The target is translation initiation factor IF-3 from an unclassified Candidatus Omnitrophota bacterium.

Target sequence, possibly a single domain: MNERIRISQVRVIGADGAQLGVMVPADAIKLAREQGLDLVEVAPQTTPPVCRIMDFNKFRYDEQRREREAKKKHHVAKLKEVKFKPHIEEHDYRVKLEMLKRFLMRGDQAKVTMVYRGRELAHTELGRRILDRLIEDLKAMSRVERNPMLDGRFMTMVFGPDRDKIKQLERQLARARQQVERAAKPASAGETGSSAASLRPAS

Starting nanobody, numbered sequentially along the chain: QVQLVESGGGLVQPGRSLRLSCAASGYTVSDKSTAWYRQAPGKQRELVASINLIDWIYYADSVKGRFTISRDNGKNTVYLQMNSLKPEDTAVYYCNVGWTDYWGQGTQVTVSS

Predicted starting complex, target first:
Amino acid sequence: MNERIRISQVRVIGADGAQLGVMVPADAIKLAREQGLDLVEVAPQTTPPVCRIMDFNKFRYDEQRREREAKKKHHVAKLKEVKFKPHIEEHDYRVKLEMLKRFLMRGDQAKVTMVYRGRELAHTELGRRILDRLIEDLKAMSRVERNPMLDGRFMTMVFGPDRDKIKQLERQLARARQQVERAAKPASAGETGSSAASLRPAS
Amino acid sequence: QVQLVESGGGLVQPGRSLRLSCAASGYTVSDKSTAWYRQAPGKQRELVASINLIDWIYYADSVKGRFTISRDNGKNTVYLQMNSLKPEDTAVYYCNVGWTDYWGQGTQVTVSS
């Protein structure tokens, strides 16, 4: 962008967040340089464009860090299998439920296989109850991608991760961690690094 | 607080129909599985039909093709439509939510000529 902030006027926000009003770009650049900072166009599509006086190197460093952290969450989805028995006990159910939750929160698909033996095939309702319970217990992070289907002595279904629901859970966990960290955190030192990003300084 | 109210039972002749209702309060029927059980005198309680939150439906072999389970989310109610009733369908019918130990009061169905 860039040359268009010199055409007429820009709205300037100071380093402290104060609105400094509308002025010609040359005056805004001068104000930023007097503070040892940069003039950065933050809302180029507005009329007039909005600029902010800031440390552009710090801003670019923070943006690159956010982008690197977003890329680290990229992983190839896998299909994980967990087997259940119709007569599963509560403790073992909870252990396997937590495994399924971890797989789904990681972005993996979860295949659940109910294994019937012998005469259990005549009474599939116990296994159906476990699968119904799993659907309820995983509702907050998953969708059913394949409905339960009996094939031989196996009844199988597939859960997929629900990215929107998982994002909500991750935000809730992040807020909880921030509350704990803020309660224990003293005032911290500032950052010292610099880096480059796509935003361009006007100065 | 969860409450379940079964209704629609009665005395009918063989071959006739009844519709049972399980009206729920304190929870939403679209979020939980609902099951109909029945218990005849001197017999164990048996699962008759169930519907879960993704509309996956089960019927016992003894009622398949004759009974239909359905859910009305607007009325927060689960129904059991019982057609072609037989004397062996005579029992107290219970609804159950979420595969829990919480039970409705039950409703008596008697099929007698």
């Amino acid at each position: 962008m860039n040359e268009r902030i010199r055409i007429s006027q820009v709205r300037v926000i100071g380093a402290d967040g104060a609105q400094l009003g509308v002025m010609v770009p040359a005056d805004a650049i001068k104000l930023a340089r007097e503070q040892g900072l940069d003039l950065v166009e933050v809302a180029p599509q507005t009329t007039p464009p909005v600029c902010r006086i800031m440390d552009f190197n710090k801003f670019r460093y923070d943006e690159q860090r956010r982008e690197r952290e977003a890329k680290k969450k990229h992983h190839v989805a896998k299909l994980k299998e967990v087997k259940f028995k119709p007569h599963i006990e509560e403790h073992d159910y909870r252990v396997k439920l937590e495994m399924l939750k971890r797989f789904l929160m990681r972005g993996d698909q979860a295949k659940v296989t109910m294994v019937y033996r012998g005469r259990e095939l005549a009474h599939t309702e116990l296994g159906r109850r476990i699968l119904d319970r799993l659907i309820e217990d995983l509702k907050a992070m998953s969708r059913v991608e394949r409905n339960p289907m009996l094939d031989g002595r196996f009844m199988t279904m597939v859960f997929g991760p629900d990215r929107d629901k998982i994002k909500q859970l991750e935000r809730q966990l992040a807020r909880a961690r921030q509350q704990v960290e803020r309660a224990a955190k003293p005032a911290s030192a500032g950052e010292t690094g610099s880096s480059a990003a796509s935003l361009r300084p006007a100065s | 607080q969860v409450q379940l109210v079964e209704s629609g039972g009665g005395l009918v002749q063989p071959g006739r129909s009844l519709r049972l209702s399980c009206a729920a309060s304190g929870y939403t029927v679209s979020d939980k599985s609902t099951a109909w059980y029945r218990q005849a005198p001197g017999k164990q309680r048996e699962l008759v039909a169930s519907i879960n939150l993704i509309d996956w439906i089960y019927y016992a072999d003894s009622v398949k093709g004759r009974f239909t389970i359905s859910r009305d989310n607007g009325k927060n109610t689960v129904y059991l439509q019982m057609n072609s009733l037989k004397p062996e369908d005579t029992a107290v019918y219970y609804c159950n939510v979420g595969w829990t130990d919480y039970w409705g009061q039950g409703t008596q169905v008697t099929v007698s000529s």

Every structure and outcome here is a computed prediction, untested by experiment.

## A tyrosine in CDR2

What does Ile54Tyr do to the nanobody? The predicted effect is negative. Tyrosine meets the same target residues as isoleucine, Ile135 and Val144, but the pose shifts. The binder's Trp56 leaves the target's Leu131 and Met155 for Ile135, Val144 and Asn147. The larger ring may need more room than this hydrophobic patch offers, and the starting design remains the reference.

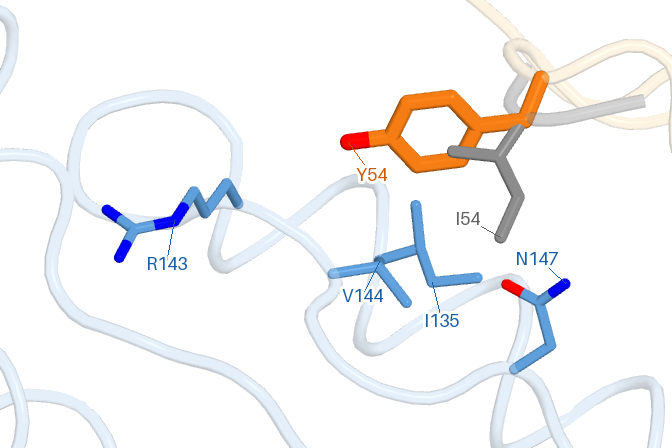
Ile54Tyr near Ile135 and Val144, with the old side chain gray, the new one orange and target residues blue. Dashes in these pictures mark polar contacts in a single prediction; a bond that most other predictions lack is treated as absent in the text.

## Prolines in CDR1 and CDR2

How does Ser33Pro+Leu53Phe+Ile54Pro fare? It is predicted to be very damaging, and the mutant cannot be placed reliably on the target. In the reference, Ser33 hydrogen-bonds to the target's Glu136, partly through its backbone, while Leu53 and Ile54 cover Ile135. Proline lacks a backbone NH and restricts loop shape, which could matter at either site, but the mutations cannot be judged separately.

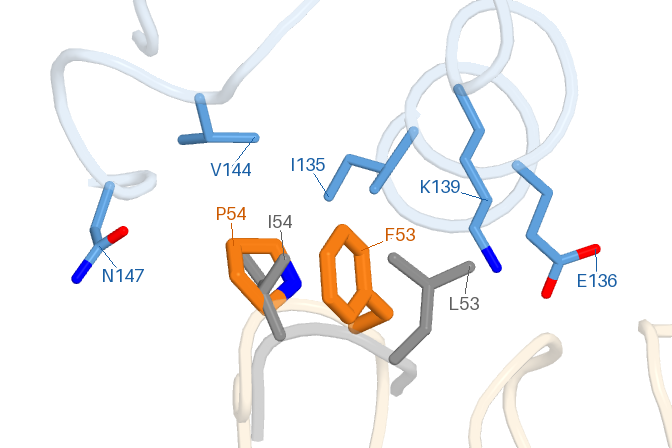
Ile54Pro and Leu53Phe overlaid on the reference pose, near target Ile135, Glu136 and Val144.

## Smaller side chains along CDR2

What about Asn52Gly+Trp56Tyr+Tyr58Gln? The predicted loss is large, with no dependable binding mode. The reference's Asn52 hydrogen-bonds to the target's Asp132, Trp56 lies against Arg128, Leu131, Pro148 and Met155, and Tyr58 rests on Glu125 and Arg128. Shrinking them together probably removes both a polar anchor and much of the buried surface.

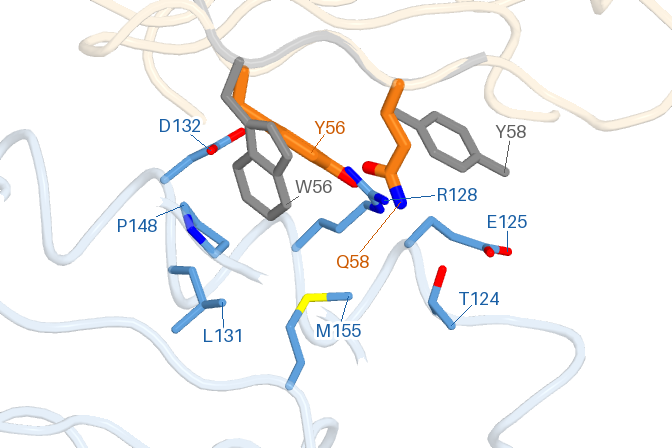
Trp56Tyr and Tyr58Gln overlaid on the reference pose, near target Glu125, Arg128, Leu131 and Met155.

## A mutation in each CDR

What happens with Asp31Glu+Leu53Trp+Gly98Ser? This mutant is predicted to be advantageous and becomes the reference. Trp53 keeps leucine's contact with the target's Ile135, hydrogen-bonds to that residue's backbone and reaches Lys139. Glu31 trades aspartate's salt bridge with Lys139 for close contact and a backbone hydrogen bond. Ser98 makes no consistent contact, where glycine only grazed Glu136.

Elsewhere, the binder's Trp56 picks up Ile135, and Trp99 adds Arg133 and Glu136. Ser33 loses a hydrogen bond to Glu136, Leu47 leaves Glu125, and Asn52 sits less snugly against Asp132. An indole at 53, both greasy and able to donate a hydrogen bond, plausibly helps, though this mutant cannot apportion the credit.

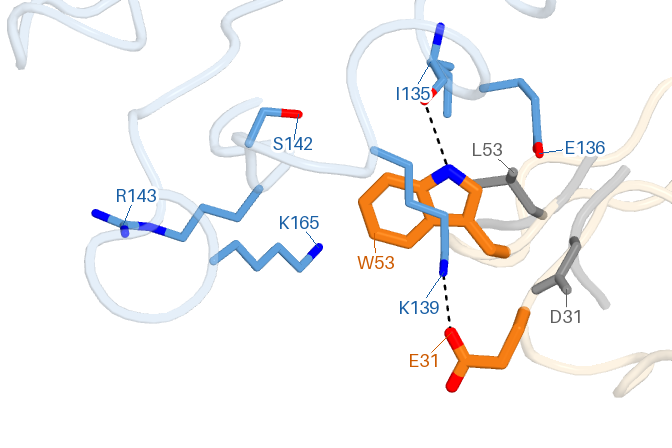
Leu53Trp and Asp31Glu beside target Ile135, Glu136 and Lys139.

## Isoleucine at position 52

What does Asn52Ile do on its own? It brings a large predicted loss, and the nanobody's placement becomes uncertain. Asparagine hydrogen-bonds to Asp132 on the target helix. Isoleucine's side chain cannot, and setting a branched hydrocarbon against a carboxylate is likely to be costly.

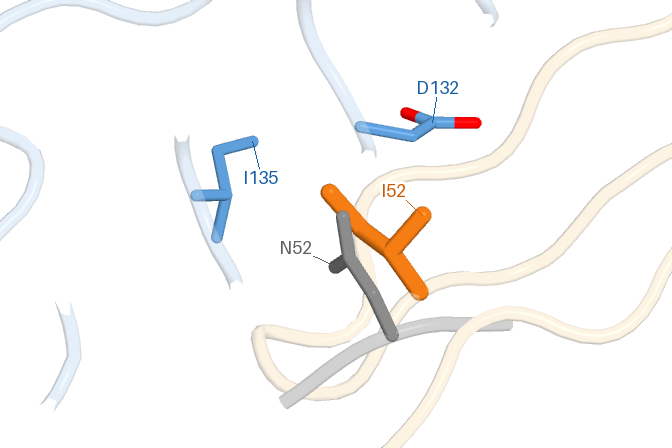
Asn52Ile beside target Asp132 and Ile135.

## More negative charge

How does Lys32Asn+Ile57Asp+Trp99Glu compare? The predicted effect is strongly negative, and no trustworthy pose emerges. In the reference, Lys32 forms a salt bridge with the target's Glu136, Ile57 makes a backbone hydrogen bond to Arg128, and Trp99 spreads over Asp132, Arg133 and Glu136. Removing a positive charge and adding acids near this acidic stretch may cause repulsion, on top of losing the indole.

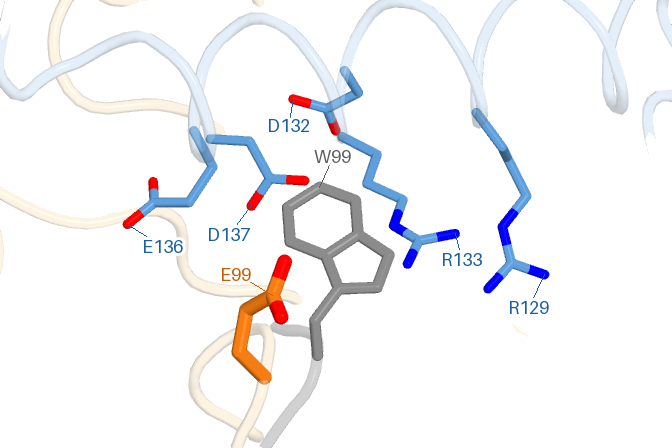
Trp99Glu overlaid on the reference pose, near target Asp132, Arg133 and Glu136.

## Substitutions at 52, 54 and 99

What comes of Asn52Pro+Ile54Thr+Trp99Tyr? It is predicted to be severely damaging, leaving the complex poorly defined. Proline cannot supply Asn52's hydrogen bond to the target's Asp132, threonine brings a hydroxyl to the hydrophobic Ile135 and Val144, and tyrosine offers the helix a smaller ring than Trp99. Any of these could contribute.

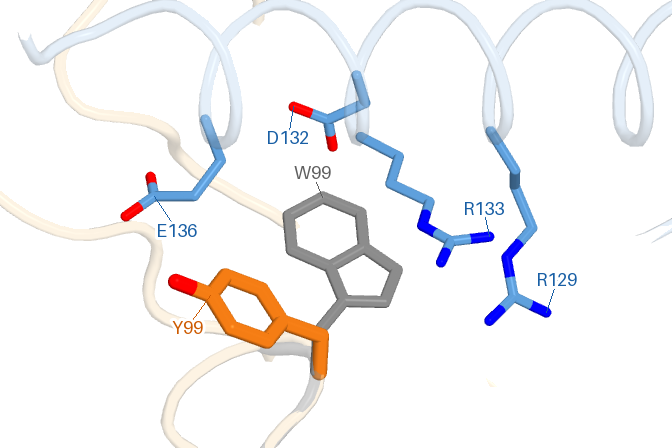
Trp99Tyr overlaid on the reference pose, near target Asp132, Arg133 and Glu136.

## Tyrosine at position 33

What is the effect of Ser33Tyr? It is a predicted gain, and the mutant takes over as the reference. The serine has only glancing contact with the target's Asp132 and Glu136. Tyrosine settles against Asp132 and makes a backbone hydrogen bond to Glu136, while the binder's Ser98 now hydrogen-bonds to Glu136 too. The ring seems to fill spare room and steady the loops against the helix.

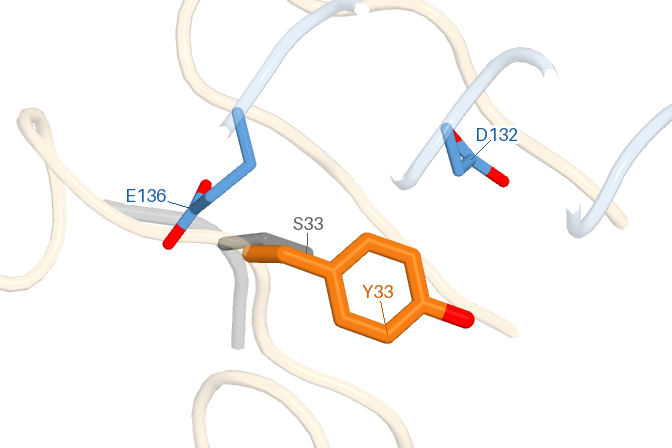
Ser33Tyr beside target Asp132 and Glu136.

## Tryptophan at position 32

How does the neighboring mutation Lys32Trp turn out? The predicted loss is large, with no clear docking position. Lys32 only brushes the target's Glu136 in this reference, so direct contacts explain little. Its charge may help at a distance, or tryptophan may crowd CDR1.

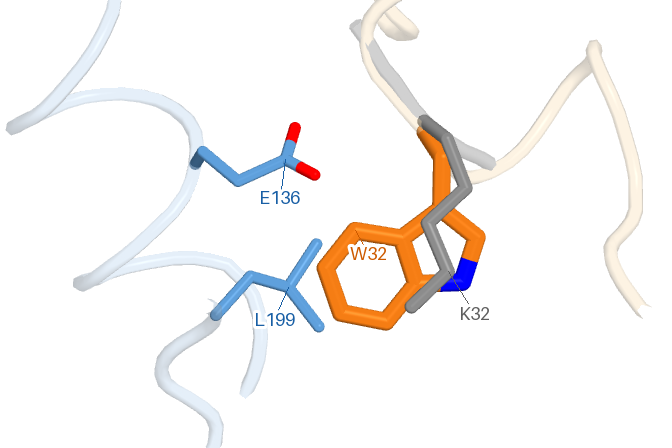
Lys32Trp overlaid on the reference pose, near target Glu136 and Leu199.

## Asparagine at position 53

What does Trp53Asn change? Its predicted effect is negative. Asparagine hardly reaches the target's Ile135 and Lys139, and the hydrogen bond to the Ile135 backbone disappears. The binder's Lys32 regains its salt bridge with Glu136, but that does not compensate. Hydrogen-bonding ability alone appears insufficient here without tryptophan's reach and surface.

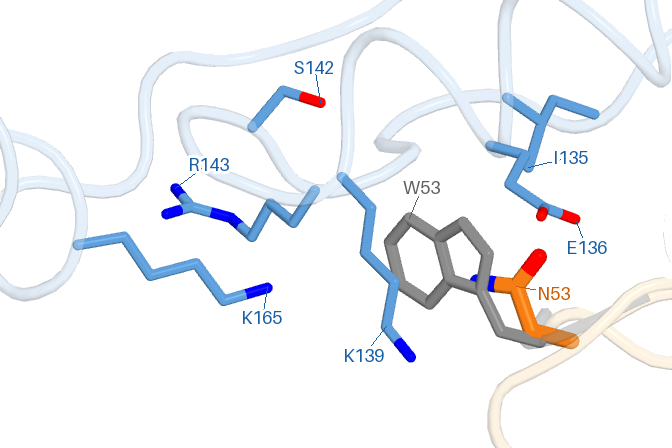
Trp53Asn near target Ile135, Glu136 and Lys139.

## Other rings, plus a leucine

Where does Lys32Leu+Trp53Tyr+Trp56Phe land? It is predicted to be highly damaging, and its pose is unreliable. The reference's Trp53 engages the target's Ile135 and Lys139, while Trp56 spans Arg128, Leu131, Asp132, Ile135, Pro148 and Met155. Smaller rings may leave gaps, but Lys32 also loses its charge near Glu136, so the cause stays open.

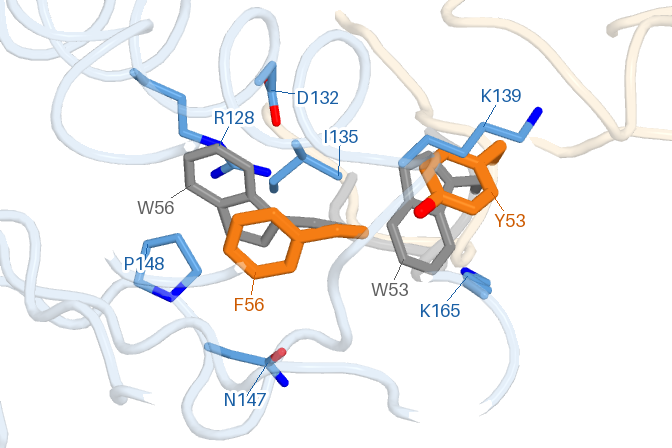
Trp56Phe and Trp53Tyr near target Arg128, Ile135, Lys139 and Pro148.

## Phenylalanine in CDR3

What follows from Ser98Phe? The result is a large predicted loss. Serine's hydrogen bond to the target's Glu136 goes, and phenylalanine merely skims Arg129. The binder's Glu31 picks up a backbone hydrogen bond to Lys139 without rescuing the mutant. Since glycine also allows a defined complex, unwelcome bulk may matter alongside the missing hydroxyl.

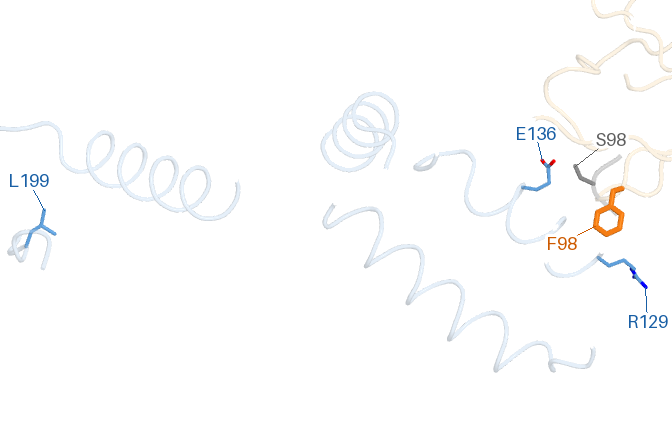
Ser98Phe near target Arg129 and Glu136.

## Rearranging charges

How does Glu31Leu+Asn52Arg+Tyr58Asp perform? The predicted effect is sharply negative, with no credible placement. Glu31 had been lying against the target's Lys139, and Tyr58 against Glu125 and Arg128. Arginine could in principle pair with Asp132, but may be too long for Asn52's spot, while aspartate at 58 swaps a ring for an acid near Glu125. Neither explanation is tested alone.

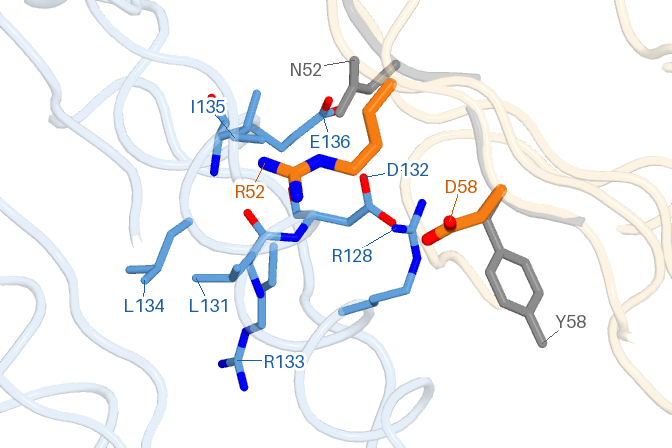
Asn52Arg and Tyr58Asp overlaid on the reference pose, near target Arg128, Asp132 and Ile135.

## Substitutions at 31, 33 and 57

What does Glu31Gln+Tyr33Ser+Ile57Met deliver? It is predicted to be very damaging. Gln31 stays against the target's Lys139 and hydrogen-bonds to it, and Met57 preserves the backbone bond to Arg128. Ser33 hydrogen-bonds to Asp132, but tyrosine's ring contact is gone, as are the bonds from binder positions 33 and 98 to Glu136. Undoing Ser33Tyr probably accounts for part of the loss, though the contacts don't explain its full size.

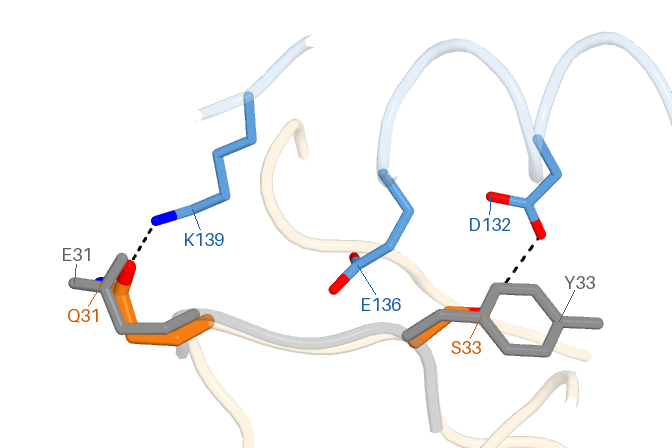
Tyr33Ser and Glu31Gln near target Asp132, Glu136 and Lys139.

## Substitutions at 52, 57 and 58

And Asn52Tyr+Ile57Gln+Tyr58Glu? The predicted loss is again large, and the binding mode is unresolved. Tyrosine may crowd the spot where Asn52 meets the target's Asp132, and Glu58 could repel Glu125. Ile57 bonds to Arg128 through its backbone, so the effect of glutamine there is harder to read.

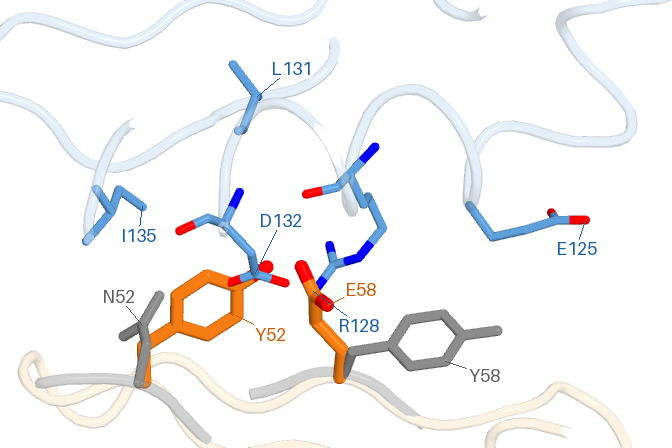
Tyr58Glu and Asn52Tyr overlaid on the reference pose, near target Glu125, Arg128 and Asp132.

## What this target wants

The best design carries Asp31Glu+Ser33Tyr+Leu53Trp+Gly98Ser. It is a large predicted gain over the start, with a confidently modelled interface.

Final sequence: QVQLVESGGGLVQPGRSLRLSCAASGYTVSEKYTAWYRQAPGKQRELVASINWIDWIYYADSVKGRFTISRDNGKNTVYLQMNSLKPEDTAVYYCNVSWTDYWGQGTQVTVSS

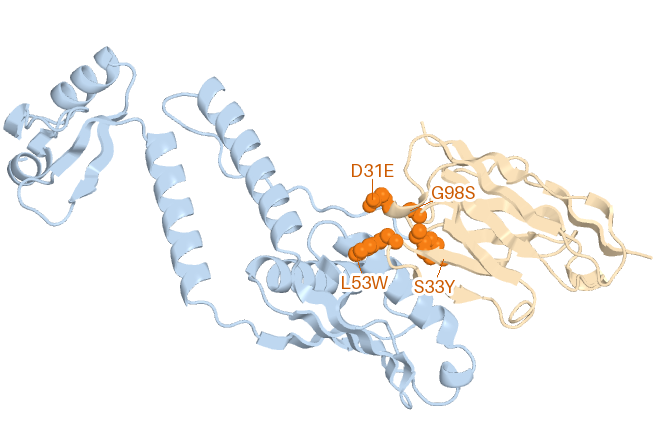
The final complex, with the target pale blue, the binder pale orange and side chains that differ from the start as orange spheres.

The predictions favor a binder that covers the target helix from Glu125 to Lys139 with aromatic rings and meets its acids with compact hydrogen-bond donors. Single mutations give the clearest guidance: Tyr33 against the target's Asp132, Asn52 bonded to that same residue, Trp53 over Ile135 and Lys139, a modestly sized Ile54 by Ile135 and Val144, and a small Ser98 bonded to Glu136.

The modelled interface also relies on the binder's Trp56 bridging the helix to the target's Pro148 and Met155, Tyr58 by Glu125 and Arg128, and Trp99 across Asp132, Arg133 and Glu136. Glu31 lies against Lys139, and the Ile57 backbone bonds to Arg128. These positions change only in combinations, so their individual needs are less certain.

The predictions argue against bulky rings at binder positions 32, 54 and 98, a hydrophobic replacement for Asn52, and a short polar side chain at 53. More tentatively, they disfavor prolines in the contact loops, smaller rings in place of the tryptophans, and new acids facing the target's Glu125, Asp132 or Glu136.